Computational notebook: a 65-residue minibinder against an IraD/Gp25-like domain

The target was an IraD/Gp25-like domain-containing protein, and the sequence used may be a single domain of it. Its site combined a helical face with a neighboring strand. On the helices, Val58, Tyr61, Ala62 and Ala65 formed a largely greasy surface, with Arg43, Glu66 and Asp69 supplying charge. The strand ran from Lys76 to Ile80 and was rich in lysine. No laboratory measurement was made: the structures were modelled, and each effect was called from a structure prediction model's score for the interface.

Target sequence: MNSGMNRTTGKSLTGIDHLRQSILDILSTRIGSRVMRRDYGSRVAELIDAPVNNAFAVALYAAVAEALDKWEPRFKLKKIDFKMVEAGKVSLSFEGIYLPSGKPITMEGLLIK

Starting binder sequence: MSEFLEKLMERWRERAKEFKGSPSEAISAIFELFVEAIRRADKEETKELIEVYEEVALEIVEAYR

Backbone model:
């Protein structure tokens, strides 16, 4: 007889893992797509759908910074970089400070489509 | 563009010049200033700051080509 919680239905997201998921959710969500919170998200998906040009990186970084400033207060963004994975999909990398601990952190491989 | 934003743009251009020969470091430095500025800005000011950041950053990109 099962007498305890032997099934892992999902891992508890702690600290930095929760931050990573929050950032991914913010950047992957088109503004206006959430029924209960229509201003939530970022313009990143719109930029990725458009043709890439010389100004793309600059606009992408501004969109990320704006969205994280508004929706993710636990992270102080310092540096960002990206790679095009394929049309309509980018991989983002971040450096910054996780404010609850005050420690510098990096995040890599955040895939946005 | 307001006198305040023009002075801010000039300040950010001077900051970028500190990284002679390193456009990636110059852009990173400008981005840091931009992120700090939008934390204290309201919605209207943020739109203006995006314009300042994009102008200075694109100047660095074009100069490096």
């Amino acid at each position: 007889m099962n007498s305890g919680m032997n099934r892992t239905t999902g891992k508890s997201l702690t600290g930095i893992d929760h931050l990573r998921q929050s950032i991914l959710d913010i950047l992957s969500t088109r503004i206006g797509s959430r029924v209960m919170r229509r201003d939530y998200g970022s313009r990143v998906a719109e930029l990725i759908d458009a043709p890439v040009n010389n100004a793309f990186a600059v606009a992408l970084y501004a969109a990320v910074a704006e969205a994280l400033d508004k929706w993710e207060p636990r992270f102080k963004l310092k540096k960002i970089d990206f790679k095009m994975v394929e049309a309509g999909k980018v991989s983002l990398s971040f450096e910054g400070i996780y404010l609850p601990s005050g420690k510098p952190i990096t995040m890599e491989g955040l895939l946005i489509k | 563009m307001s006198e305040f934003l023009e002075k801010l743009m000039e300040r950010w251009r001077e900051r970028a010049k500190e990284f002679k020969g390193s456009p990636s470091e110059a852009i990173s430095a400008i981005f840091e200033l931009f992120v700090e500025a939008i934390r204290r800005a309201d919605k209207e000011e943020t739109k203006e700051l995006i314009e300042v950041y994009e102008e200075v950053a694109l100047e660095i990109v074009e100069a490096y080509r």

In the starting model, two binder helices covered the site. On helix 2, Phe31 reached across target Tyr61, Ala65 and the strand, Phe34 rested on Ala65, and Ile38 sat against Ala65 and Asp69. On helix 3, Ile50 lay against Glu66, while Tyr53, Glu54, Ala57 and Leu58 gathered around Val58. Each variant below was built from the running best at that point.

1. Flag on Ile38 to Val with Ile50 to Leu: possible affinity loss, by prediction. The running best stayed as it was. Binder Ile38 had packed against target Ala65 and Asp69, and binder Ile50 against Glu66. The variant's pose was too uncertain to show what replaced those contacts. Both mutations kept the side chains greasy, so polarity did not explain the result, and the two effects could not be separated.

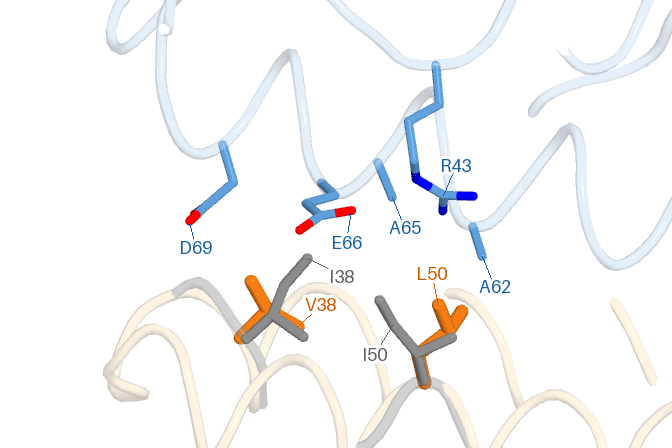
Ile38 to Val and Ile50 to Leu, laid onto the earlier design's pose, near target Ala65, Glu66 and Asp69; old side chains are gray, new ones orange and target residues blue. The close-ups each come from a single predicted structure, whose polar contacts are dashed; the text counts only contacts that most of the models share.

2. The effect of Ala57 to Leu with Glu62 to Arg on binding was predicted to be detrimental. Neither mutation was kept. Ala57, on helix 3, had touched target Val58, whereas Glu62 had no steady target contact. The new pose was not reliable enough to compare. The larger leucine may have crowded the spot beside Val58, but the charge reversal at position 62 came with it and could have contributed.

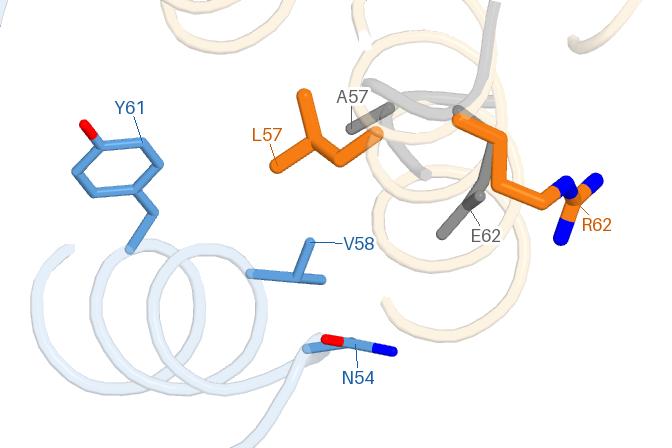
Ala57 to Leu and Glu62 to Arg, with target Asn54, Val58 and Tyr61.

3. Entry: Ile38 to Asn with Thr46 to Asn, binder against the target, a predicted regression from the running best, which was retained. Ile38 had packed on target Ala65 and Asp69; Thr46, at the start of the helix 3 contacts, had only grazed Glu66. No trustworthy contacts could be read for either asparagine. Exchanging greasy Ile38 for a polar side chain plausibly cost packing against Ala65, though the pair left that unproven.

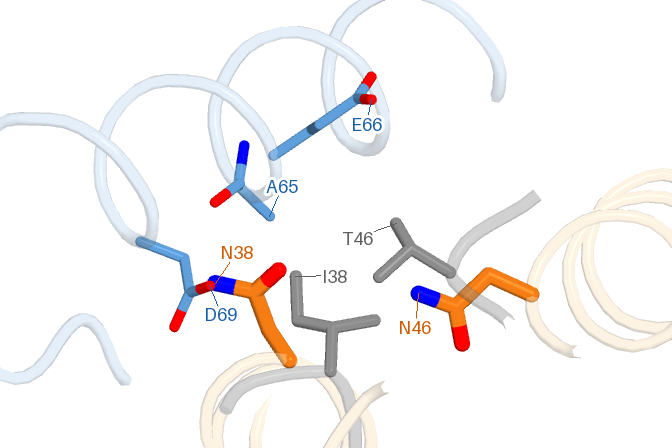
Ile38 to Asn and Thr46 to Asn, laid onto the earlier design's pose, near target Ala65, Glu66 and Asp69.

4. Interface score for Ile50 to Phe with Tyr53 to Phe against the target: likely worse than that of the running best, so the design did not change. Ile50 had rested on target Glu66, and Tyr53 on Val58 and Ala62. The variant gave no dependable pose. One possible reason was that a bulky, greasy phenylalanine suited the charged Glu66 poorly, but the loss of tyrosine's hydroxyl at position 53 was tested in the same step.

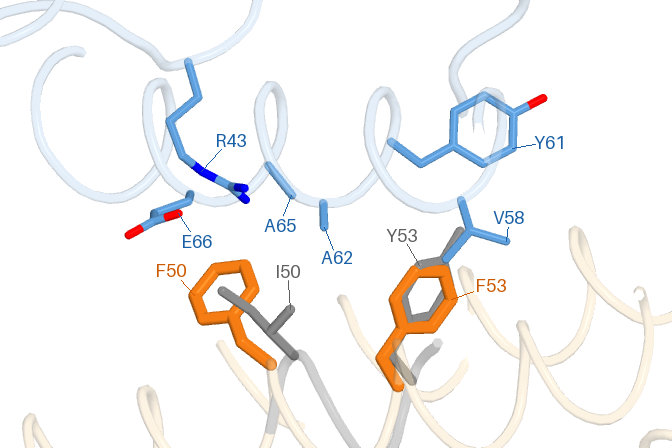
Ile50 to Phe and Tyr53 to Phe, with target Val58, Ala62 and Glu66 among the residues drawn.

5. Flag on Phe34 to Tyr: possible affinity loss, again only predicted. Phenylalanine stayed at position 34. It had packed on target Ala65 from the middle of helix 2. Tyrosine kept the aromatic ring and added a polar hydroxyl, which may have been unwelcome beside a greasy alanine. The modelled pose was too unsure to test that idea.

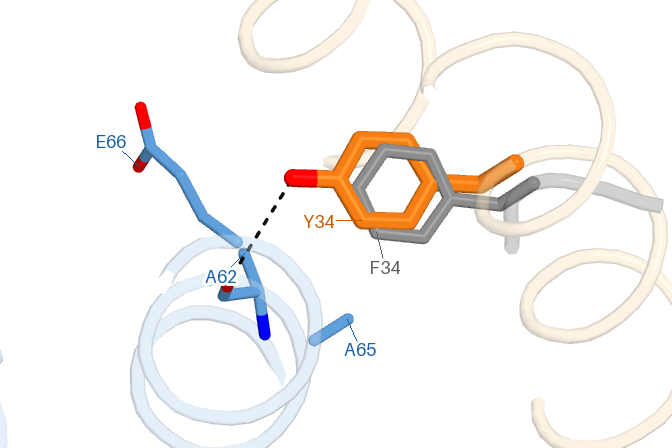
Phe34 to Tyr, with target Ala62, Ala65 and Glu66.

6. The effect of Ile38 to Lys on binding was predicted to be neutral, and the mutation was not carried forward. Ile38 had packed on target Ala65 and Asp69. Lys38 gave up Ala65 but kept Asp69 and formed a salt bridge with it. Elsewhere, binder Ile27 gained packing on Tyr61, and Tyr53 gained a hydrogen bond to the backbone of Val58. The new charge pairing may have roughly paid for the lost greasy contact.

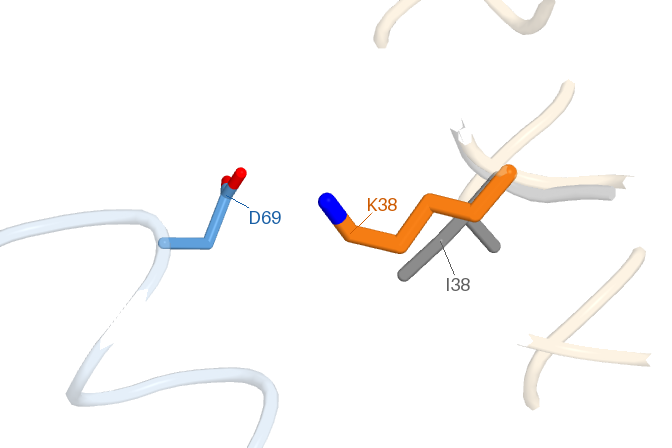
Ile38 to Lys, with the old binder laid onto the new pose, beside target Asp69.

7. Entry: Phe34 to Tyr with Ile50 to Thr, binder against the target, a predicted improvement on the running best. Both mutations were carried forward. Tyr34 packed on target Ala65 as Phe34 had. Thr50 still packed on Glu66 and added a hydrogen bond to it, a reasonable match of polar with charged. Since Phe34 to Tyr alone had been predicted worse from the same parent, Ile50 to Thr appeared to be the helpful partner, at least alongside Tyr34.

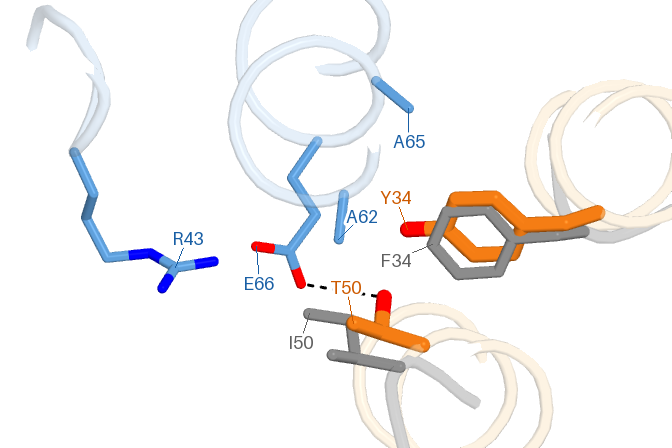
Phe34 to Tyr and Ile50 to Thr, with target Ala65 and Glu66 among the residues drawn.

8. Interface score for Phe31 to Trp with Arg39 to Met against the target: likely far worse than that of the running best. Both mutations were dropped. Phe31 had spanned target Tyr61, Ala65, Leu77, Lys79 and Ile80. Arg39 had packed on Lys76 despite their like charges. No confident contacts emerged for the replacements. Tryptophan may have been too large for the space phenylalanine filled, but the change at Arg39 prevented a firm assignment.

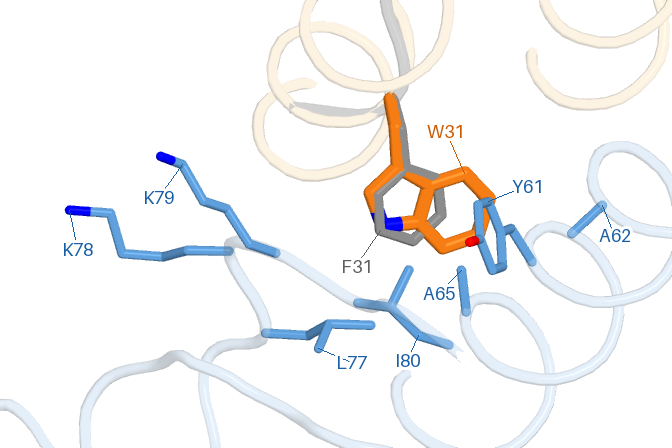
Phe31 to Trp, laid onto the earlier design's pose, with target Tyr61, Ala65, Leu77 and Ile80 among the residues drawn.

9. Flag on Ala57 to Leu: possible affinity loss, predicted to be large. Alanine was kept. This variant tested the position 57 mutation without the earlier change at Glu62. Ala57 had packed on target Val58, and the leucine pose could not be trusted. The likeliest simple reason was size: the helices may have had little room for a longer side chain here.

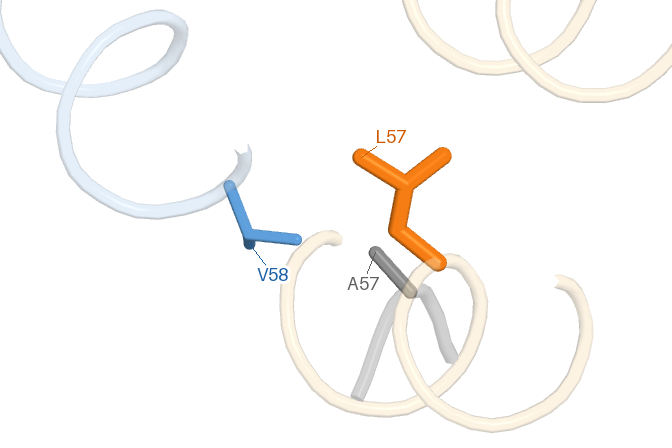
Ala57 to Leu, beside target Val58.

10. The effect of Phe31 to Ile on binding was predicted to be strongly detrimental, and Phe31 remained. It had held its broad set of contacts with target Tyr61, Ala65, Leu77, Lys79 and Ile80. The variant produced no pose firm enough to show which survived. Isoleucine was still greasy, so the loss of the aromatic ring was a more plausible cause than a loss of greasiness.

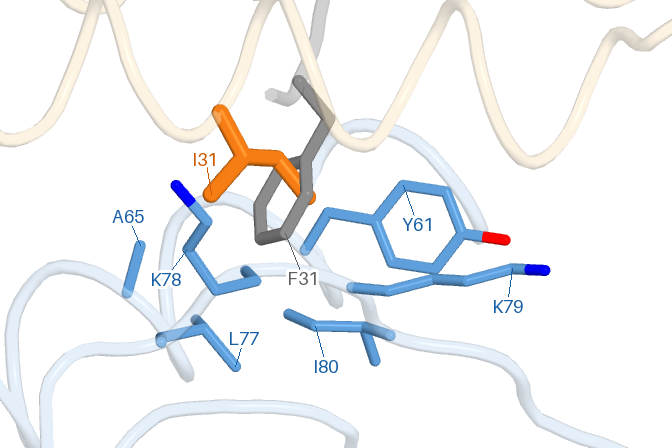
Phe31 to Ile, with target Tyr61, Ala65, Leu77 and Ile80 among the residues drawn.

11. Entry: Tyr34 to Leu, binder against the target, a predicted improvement on the running best. Leu34 was carried forward, although it touched target Ala65 only lightly where Tyr34 had packed on it. Other contacts shifted: Ile27 gained packing on Tyr61, and Lys43 gained a salt bridge with Asp69 and a hydrogen bond to its backbone. Binder Glu32 lost its salt bridge with Lys79, and Ile38 lost Ala65. The gain may have come from this rearrangement rather than from position 34 itself.

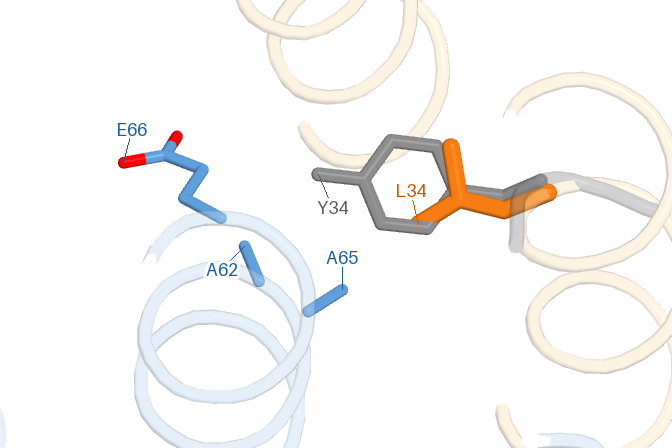
Tyr34 to Leu, with target Ala62, Ala65 and Glu66.

12. Interface score for Val35 to Leu against the target: likely better than that of the running best, so Leu35 was carried forward. Valine and leucine both packed on target Leu77 and Lys78, along the strand. Phe31 and Glu32 each lost packing on Lys79. The contact list therefore showed no clear source for the gain, though leucine's larger greasy side chain may have covered the strand better.

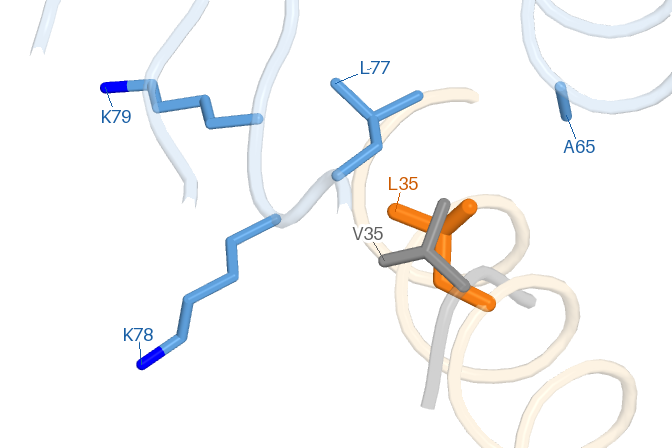
Val35 to Leu, with target Leu77, Lys78 and Lys79 among the residues drawn.

13. Flag on Ile38 to Leu: possible affinity loss, predicted to be large. Isoleucine stayed. It had packed on target Asp69; Leu38 packed on Asp69 and Ala65 as well. Against that, binder Lys47 lost its salt bridge with Glu66. The lost charge pair may have mattered, but the extra packing sat awkwardly with so large a drop, and the contacts did not settle the cause.

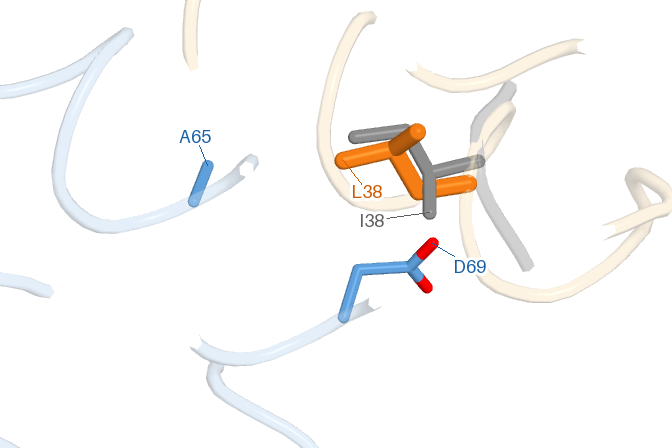
Ile38 to Leu, with target Ala65 and Asp69.

14. The effect of Glu32 to Gln with Ala57 to Gly on binding was predicted to be favorable, and both mutations were carried forward. Glu32 had no steady target contact in the running best; Gln32 made a hydrogen bond to the backbone of target Lys78. Gly57 only brushed Val58, where Ala57 had packed, and Leu58 lost its own packing on Val58. The new hydrogen bond was a plausible source of the gain, but the two mutations were never separated.

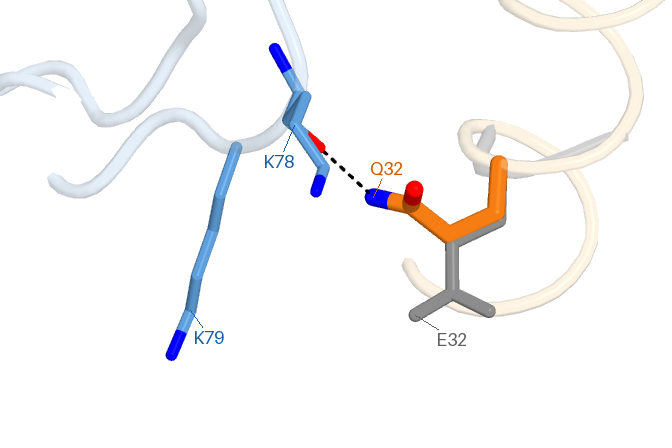
Glu32 to Gln, with target Lys78 and Lys79.

15. Entry: Ala29 to Met with Ile38 to Leu, binder against the target, predicted as no change from the running best, which stood. Neither Ala29 nor Met29 had a steady target contact. Leu38 again packed on both Ala65 and Asp69, and Lys47 again lost its salt bridge with Glu66, while Thr46 gained packing there. Why Leu38 was tolerated here was unclear: Met29 was new, but so were Gln32 and Gly57.

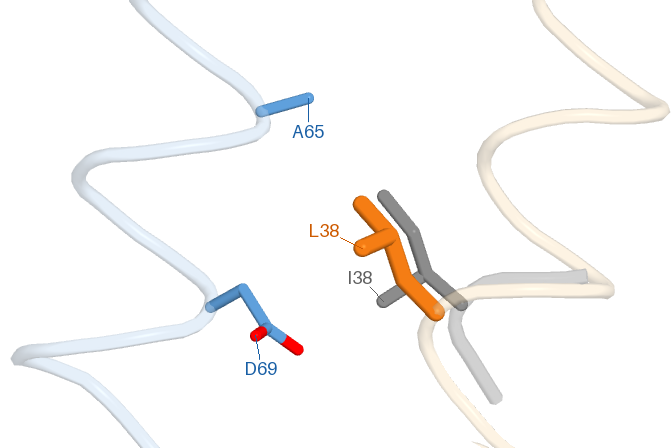
Ile38 to Leu, with target Ala65 and Asp69.

16. Interface score for Lys47 to Arg against the target: likely equal to that of the running best. Lysine was kept. Both side chains formed a salt bridge with target Glu66 while lying near the like-charged Arg43. Thr46 gained packing on Glu66, but Thr50 lost its hydrogen bond to it. Keeping the positive charge probably explained the similar result.

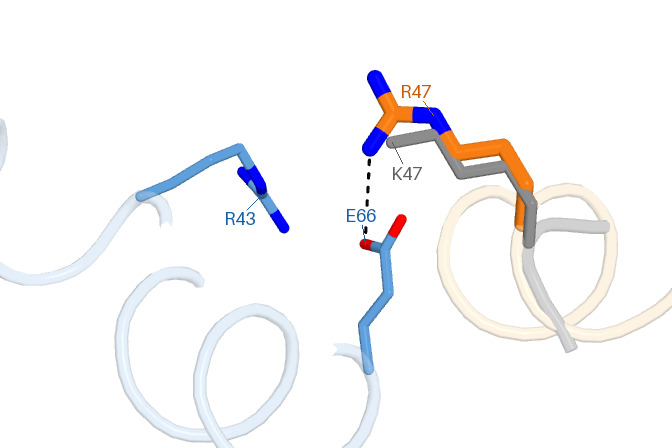
Lys47 to Arg, with target Arg43 and Glu66.

17. Flag on Leu35 to Gln with Glu54 to Tyr: possible affinity loss, predicted to be large. Both were rejected. Leu35 had packed on target Leu77 and Lys78; Glu54 had paired with Arg43 and packed on Val58 and Ala62. The new pose was too doubtful to interpret. The variant gave up greasy surface at one position and negative charge at the other, and either could have hurt.

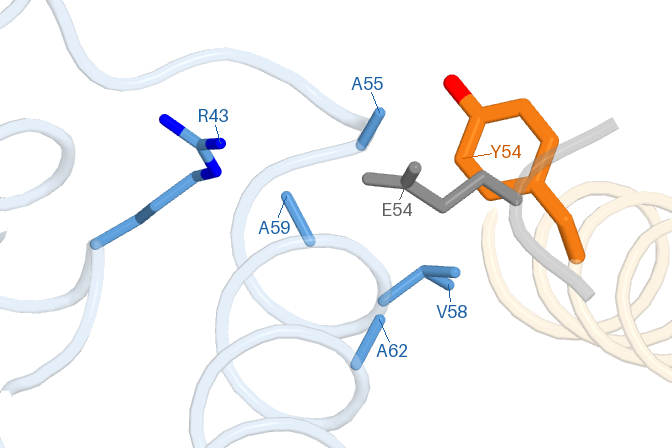
Glu54 to Tyr, with target Arg43, Val58 and Ala62 among the residues drawn.

18. The effect of Ile38 to Leu with Glu54 to Asn on binding was predicted to be strongly detrimental, so neither was adopted. Ile38 had packed on target Asp69, and Glu54 had held its salt bridge with Arg43 alongside packing on Val58 and Ala62. No reliable pose was available. Asparagine is uncharged and could not have kept the salt bridge, a likely cost, but Leu38 may have shared the blame.

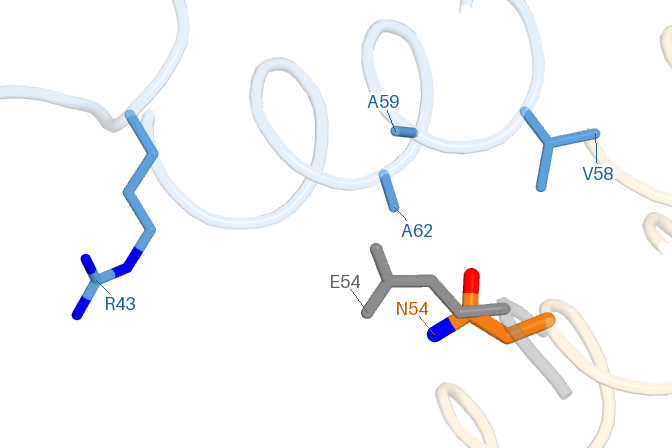
Glu54 to Asn, with target Arg43, Val58 and Ala62 among the residues drawn.

19. Entry: Leu58 to Lys, binder against the target, a predicted regression from the running best. Leucine was kept. Leu58 had made only slight contact with target Ala55, and Lys58 made no steady contact at all. A charged side chain probably suited this greasy edge less well, although the small change in contact did not fully account for the result.

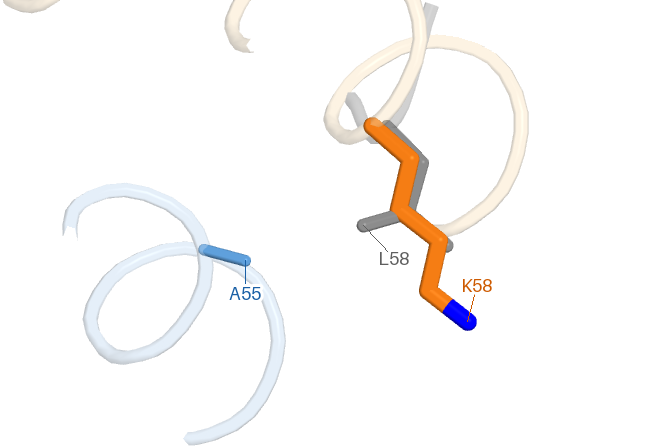
Leu58 to Lys, beside target Ala55.

The overall best was therefore the variant from paragraph 14, carrying Gln32, Leu34, Leu35, Thr50 and Gly57. It was predicted to be far better than the starting design, with a confidently modelled interface.

Final binder sequence: MSEFLEKLMERWRERAKEFKGSPSEAISAIFQLLLEAIRRADKEETKELTEVYEEVGLEIVEAYR

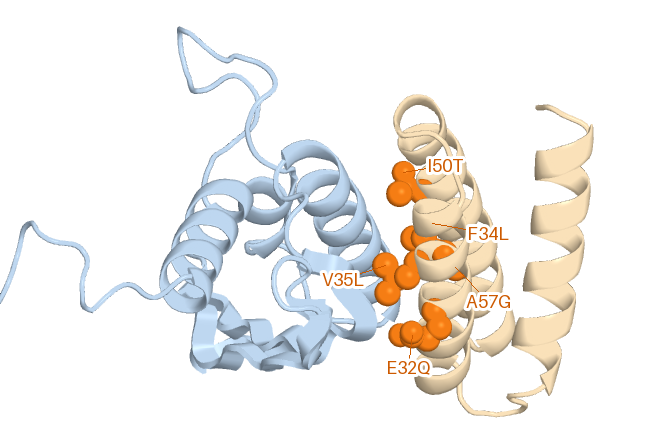
The whole final complex, with the target in pale blue, the binder in pale orange and the side chains that differ from the start as orange spheres.

Taken together, the predictions favored a binder that matched the target's greasy helical face and strand while answering its charges. Phe31 was central, resting on target Tyr61, Ala65 and Ile80. Isoleucine alone was predicted far worse there, and tryptophan also failed, though alongside a second mutation. Position 35 favored leucine over valine against Leu77 and Lys78; glutamine fared badly only in a pair. Position 34 favored leucine over tyrosine, but leucine was never compared directly with the original phenylalanine.

Beside Val58, position 57 called for a small side chain. Leucine was predicted far worse on its own, while glycine was accepted together with Gln32, whose hydrogen bond to the Lys78 backbone was the clearest new contact. At the helix's charged end, the predictions favored threonine at position 50 near Glu66 and a positive charge at position 47, where lysine and arginine scored alike. Glu54 was best left to pair with Arg43, although both replacements were tested in pairs. Leu58 was better left greasy than made a lysine.

Position 38 demanded the most caution. Lysine matched isoleucine in the starting design, whereas leucine ranged from far worse to neutral depending on its companions and background. The predictions advised against bulk at position 57, loss of the aromatic ring at position 31 and, more tentatively, loss of negative charge at position 54. Whether any of these designs truly binds remained unknown.